A phenylalanine on one of the target's strands marks this site, with nonpolar side chains beside it and polar loops around it. The target is a LamG domain-containing protein from Chloroflexota, possibly a single domain of it, and the binder is a nanobody. All structures and effects on binding described here come from computer prediction, not from experiments.

Target sequence: MDSTPPTATPPPSDTPPPTPTIVWFPPSATPTLRTIATHTAVPEMSPGIGAILFSDDFSDDSAWDTAVSDQGSAAISRSRLTLAAQPGVYLVSMNREATFGDFYAEITARPSLCRGDDSYGVIIRSTGDTFYRFTLTCSSMISAERIKSSVRLLMQEPIPSGDAPPGAPGEVRIGIWAAGNEMRLFLNGRFQFGINDPSSPDGAFGVFARGAGDTPVSVTFSDFIVYDVAYVAPTRTPQP

Starting binder sequence: EVQLVESGGGLVQAGGSLRLSCVASGISLLFSWIAWYRQPPGNERDWVATISIGTAEYADSVKGRFTVSRDNAKNTLYLQMNSLEPEDTATYYCWDVFREIWGQGTLVTVSS

Numbering runs sequentially along each chain, without an antibody scheme. That phenylalanine is the target's Phe131, which meets the binder's Trp33 in CDR1 and Val97 and Phe98 in CDR3. Each candidate makes one change to the template, the best binder so far.

What does S28R, in CDR1, do to the binder's predicted affinity for the target?

Result: Nothing meaningful; it holds steady. The binder's Ser28 only grazes the target's Gln71, and arginine rests against that residue more fully. The extra contact seems to be worth little in this setting, and the starting design remains the template.

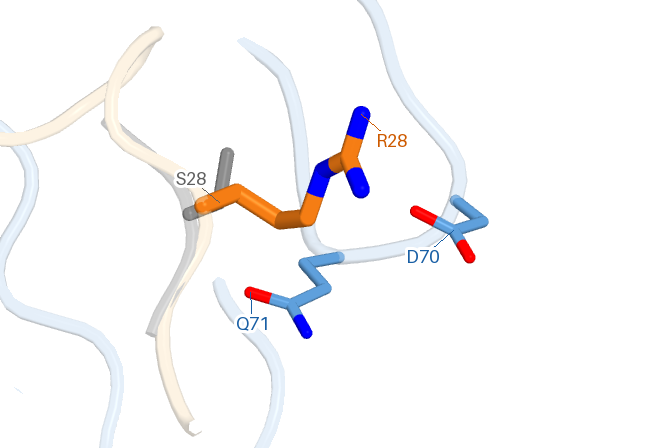
S28R near the target's Asp70 and Gln71, with the old binder overlaid on the new pose, the old side chain gray, the new one orange and target residues blue. Dashes in these pictures mark polar contacts in a single prediction; only those that persist from model to model count as bonds in the text.

Is predicted binding lost with F31G, in CDR1?

Result: Yes, it declines. The binder's Phe31 lies across the target's Ala67, Ser69, Gln71, Gly72, Ser73 and Leu91. Glycine gives up that packing, and the binder shifts, forming a backbone hydrogen bond with the target's Val92 and new contacts through its own Leu30, Ile53 and Thr55. These apparently cannot replace a nonpolar side chain covering the patch. The template stays.

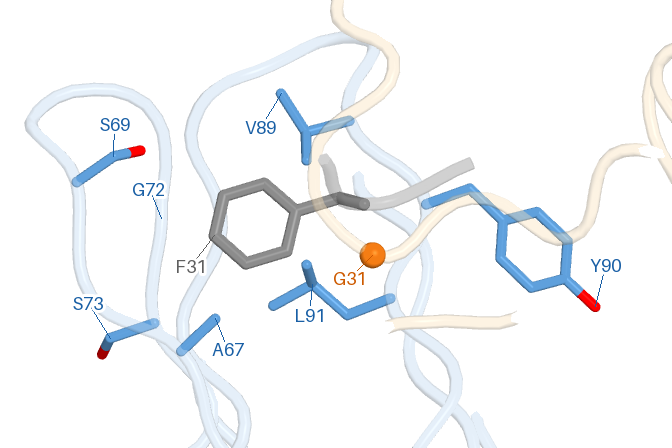
F31G beside the target's Ala67, Ser69, Gly72, Ser73 and Leu91.

Is the W33L version, changed in CDR1, expected to bind better than the template?

Result: No, it is a far poorer binder in the model. The binder's Trp33 spans the target's Val92, Met94, Ile123 and Phe131, whereas leucine reaches only Phe131. Leucine is also hydrophobic, so the likely problem is size: it leaves much of a broad nonpolar surface uncovered. A new hydrogen bond from the binder's Thr55 to the target's Asp65 does not compensate, and Trp33 stays.

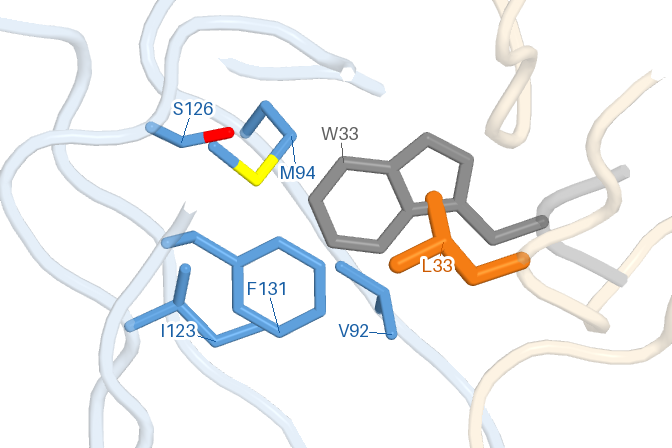
W33L among the target's Val92, Met94, Ile123 and Phe131.

Does I53Q, in CDR2, reduce the binder's computed affinity?

Result: Yes, it reduces it. The binder's Ile53 sits against the target's Asp65 and Ala67. Glutamine keeps the Asp65 contact but loses Ala67, and the pose moves. A flexible, polar side chain is probably a poorer partner for alanine's methyl group, and the change is dropped.

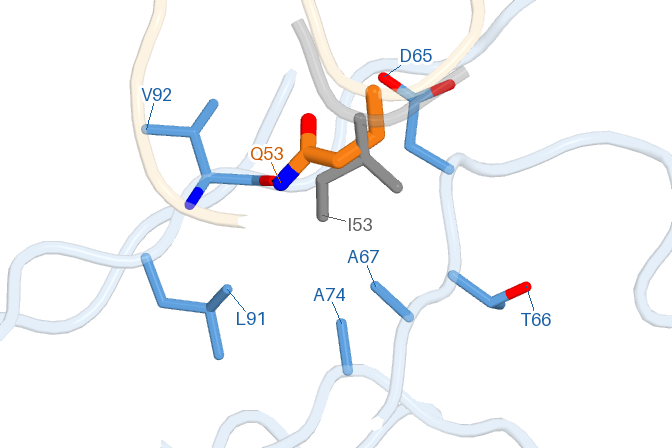
I53Q near the target's Asp65, Thr66 and Ala67.

What does L30G, in CDR1, do to predicted affinity?

Result: It lowers it. The binder's Leu30 also leans on the target's Ala67, which glycine hardly reaches. As the pose shifts, the binder's Phe31 trades the target's Gln71 for Val68, and the binder's Ser28 backbone bonds to Gln71. Lost nonpolar cover and a looser loop could both contribute. The template keeps Leu30.

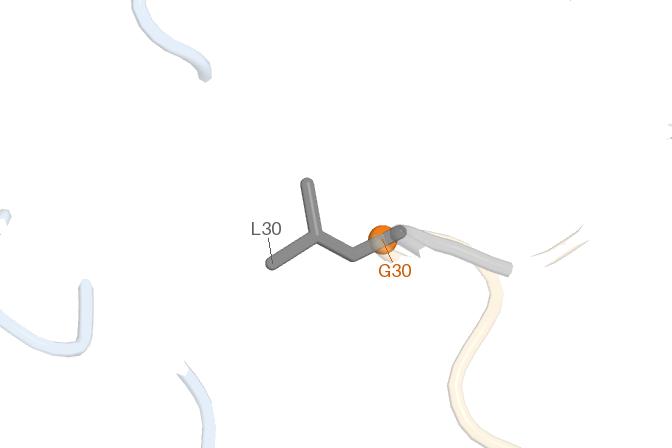
L30G with the old binder overlaid on the new pose and no target residue close enough to be drawn.

Is modelled binding lost with F31I, in CDR1?

Result: No, it is gained. Of the patch that the binder's Phe31 covers, isoleucine touches only the target's Gln71 and Leu91, while the backbone of the binder's Ser28 gains a hydrogen bond to Gln71. A compact hydrophobic side chain may let the loop settle better while still covering Leu91, so a wider footprint need not mean a better fit. This candidate becomes the template.

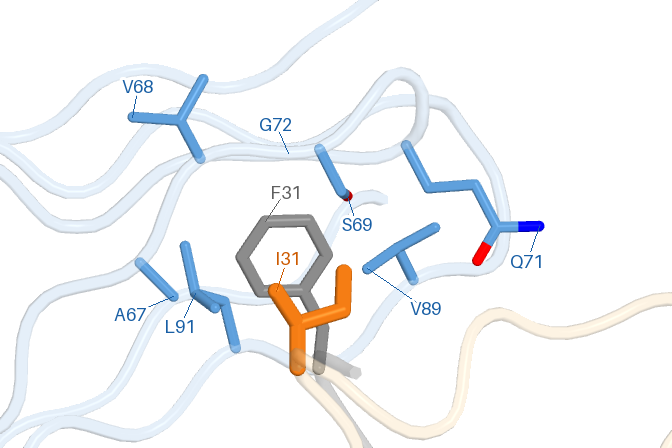
F31I beside the target's Ala67, Ser69, Gln71, Gly72 and Leu91.

With Ile31 in place, is the S28R version predicted to be a better binder than the template?

Result: Yes, it is the better binder. Arginine keeps the backbone hydrogen bond that Ser28 makes to the target's Gln71, lies along the target's Ser69 and Gln71, and forms a salt bridge with its Asp70. The binder's Ile31 also picks up the target's Gly72. The same change made no difference alongside Phe31, which suggests that Ile31 positions the loop so that the opposite charges can meet. The template now carries F31I and S28R.

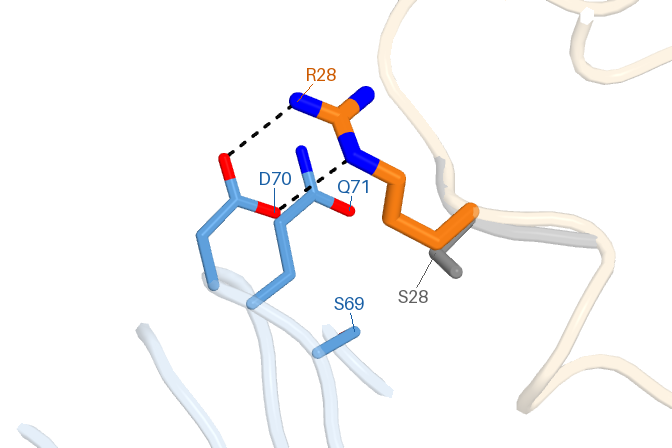
S28R near the target's Ser69, Asp70 and Gln71, with the old binder overlaid on the new pose.

Does I31R, in CDR1, reduce the binder's expected affinity?

Result: Yes, it reduces it sharply. The binder's Ile31 nestles against the target's Gln71, Gly72 and Leu91. With arginine, the model finds no reliable placement for the binder, so there are no new contacts to interpret. A long, charged side chain plausibly suits this partly nonpolar spot badly. Ile31 stays.

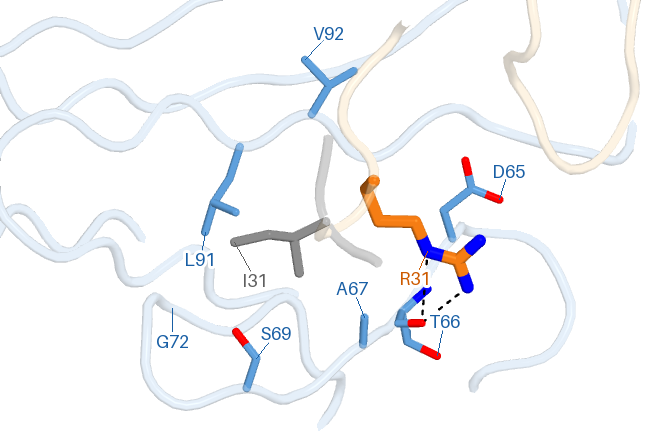
I31R with the target's Asp65, Ala67, Ser69, Gly72, Leu91 and Val92.

What does F98H, in CDR3, do to computed affinity?

Result: It leaves it about the same. The binder's Phe98 contacts the target's Tyr90, Val92, Ile123, Phe131 and Arg133. Histidine keeps Tyr90, Val92 and Phe131, loses Ile123 and hydrogen-bonds to Arg133. The smaller, more polar ring seems to recover in bonding what it gives up in packing. With no clear gain, the template keeps Phe98.

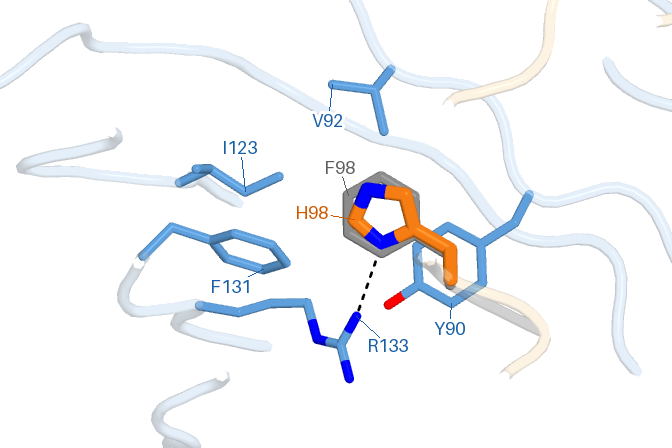
F98H among the target's Tyr90, Val92, Ile123, Phe131 and Arg133.

Is predicted binding lost with Y58M, in CDR2?

Result: No, it is preserved. In the template, the binder's Tyr58 hydrogen-bonds to the backbone of the target's Phe25 and rests on its Pro27. Methionine makes no consistent contact with the target, which suggests that these interactions contribute little. The template is unchanged.

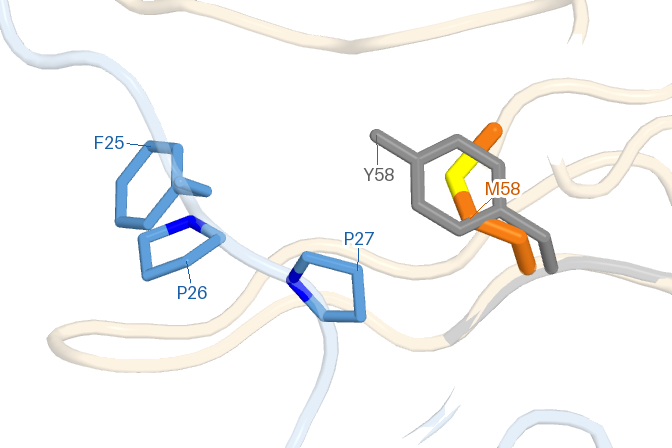
Y58M near the target's Phe25, Pro26 and Pro27.

Is the I31Y version, changed in CDR1, expected to bind better than the template?

Result: No, it is a much poorer binder in the model. Tyrosine keeps isoleucine's contacts with the target's Gln71, Gly72 and Leu91, adds Ser69 and Val89, and hydrogen-bonds to Ser69 and the Gly72 backbone. But the pose shifts. Although the binder's Tyr37 gains a bond to the target's Asp129, its Gly26 loses a backbone bond to the target's Gln71 and its Arg28 leaves the target's Ser69. Accommodating a bulky ring with a polar tip probably costs more than the new bonds return. Ile31 stays.

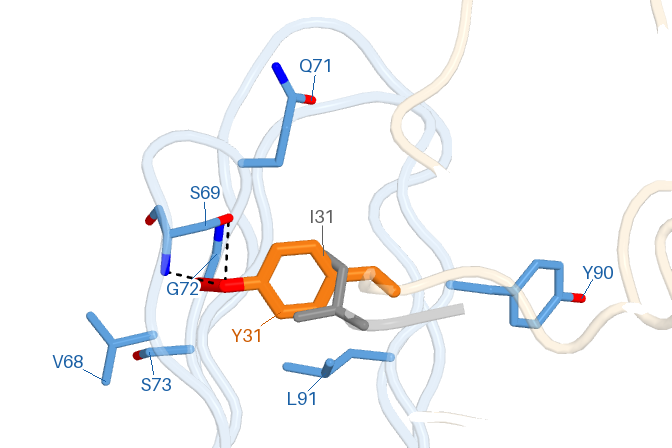
I31Y beside the target's Ser69, Gln71, Gly72, Ser73 and Leu91.

Does I31S, in CDR1, reduce the binder's modelled affinity?

Result: Yes, by a large margin. Serine only brushes the target's Gln71 and Leu91, where isoleucine sits snugly. The binder moves: its Gly26 and Gly54 lose backbone bonds to the target's Gln71 and Asp65, respectively, and its Thr55 leaves the target's Arg96. Taken together, the variants at position 31 suggest a need for a side chain that is both nonpolar and moderate in size. The template keeps isoleucine.

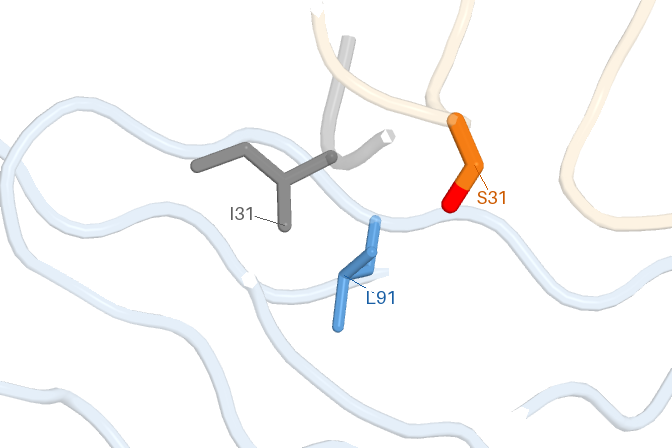
I31S near the target's Leu91, with the old binder overlaid on the new pose.

What does R99N, in CDR3, do to predicted affinity?

Result: Nothing meaningful. The binder's Arg99 hydrogen-bonds to the backbone of the target's Gly88, while the shorter asparagine just skims the target's Gly88 and Tyr90. The binder's Trp33 also loses touch with the target's Ile123. The Gly88 bond may be cheap to lose because water can take its place. The change is not carried forward.

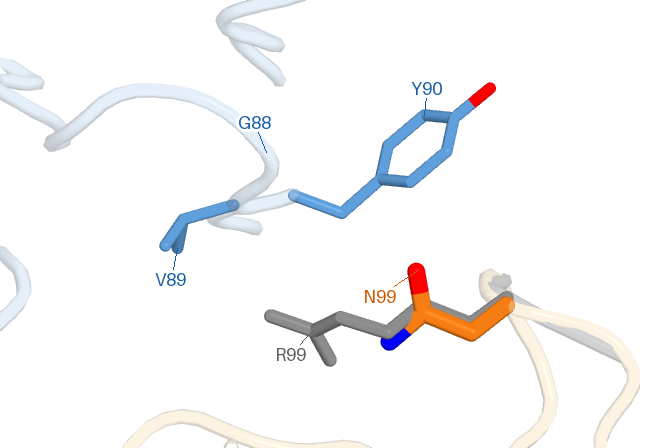
R99N near the target's Gly88, Val89 and Tyr90.

Is computed binding lost with T50R, in CDR2?

Result: No, it improves. The binder's Thr50 touches the target's Gly128 and hydrogen-bonds to its backbone. Arginine keeps that bond and reaches the target's Ser126 to make another, while the binder's Glu57 gains a bond to the Gly128 backbone. A long hydrogen-bond donor appears to suit this polar turn, enough to outweigh the binder's lost contacts from Trp33, Gly54 and Phe98 to the target's Ile123, Asp65 and Arg133, respectively. T50R joins the template.

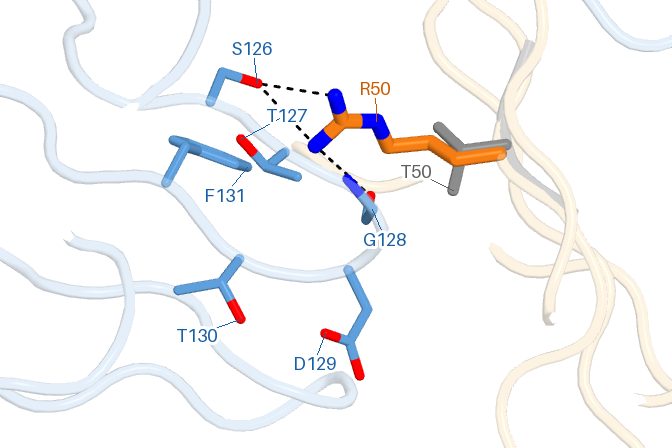
T50R beside the target's stretch from Ser126 to Phe131, including Gly128 and Asp129.

Is the R50P version, changed in CDR2, predicted to be a better binder than the template?

Result: No, it is far poorer, and the model cannot settle on a dependable pose. Proline cannot donate the hydrogen bonds that the binder's Arg50 makes to the target's Ser126 and Gly128, or the one threonine made. Its rigid ring may also distort the binder's strand. Arg50 stays.

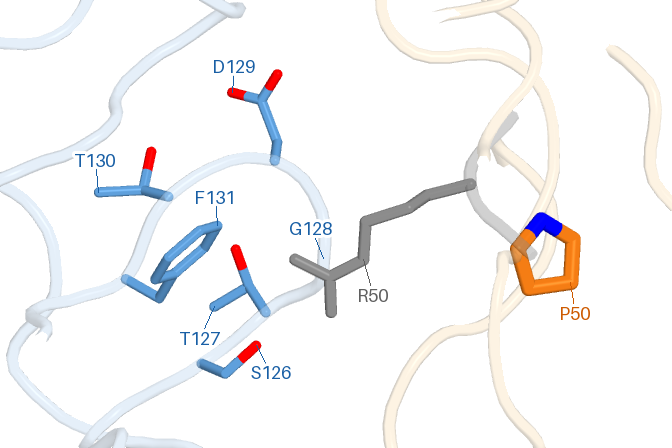
R50P with the target's Ser126, Thr127, Gly128, Asp129, Thr130 and Phe131.

The best design overall carries S28R, F31I and T50R. It is predicted to bind far better than the starting design, and the model places its interface with confidence.

Final binder sequence: EVQLVESGGGLVQAGGSLRLSCVASGIRLLISWIAWYRQPPGNERDWVARISIGTAEYADSVKGRFTVSRDNAKNTLYLQMNSLEPEDTATYYCWDVFREIWGQGTLVTVSS

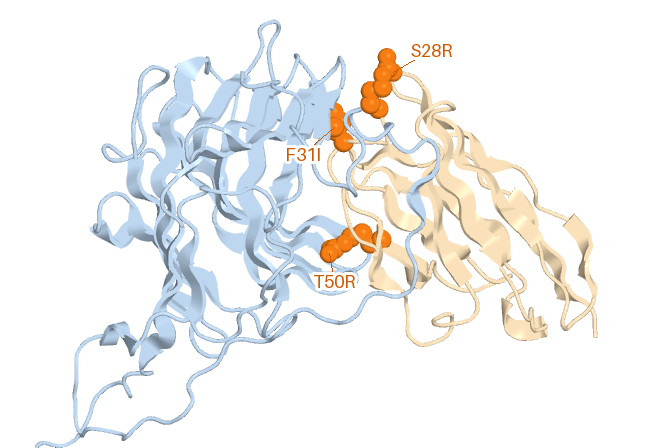
The whole final complex, with the target pale blue, the binder pale orange and the side chains that differ from the start shown as orange spheres.

The predictions favor a hydrophobic core flanked by well-placed polar contacts. At binder position 33, they favor tryptophan's broad ring over the target's Val92, Met94 and Phe131. At 31, they favor compact, nonpolar isoleucine against the target's Leu91, and at 30 and 53, aliphatic side chains against its Ala67. Arginine is preferred at binder position 50, where it bonds to the target's Ser126 and Gly128, and at 28, where it pairs with the target's Asp70 once Ile31 is present.

Binder positions 58 and 99 look more forgiving, and 98 accepts either phenylalanine or histidine, though only one replacement is tested at each. The predictions argue against shrinking Trp33, putting glycine at 30, glutamine at 53 or proline at 50, and giving position 31 anything tiny, charged, or bulky and polar.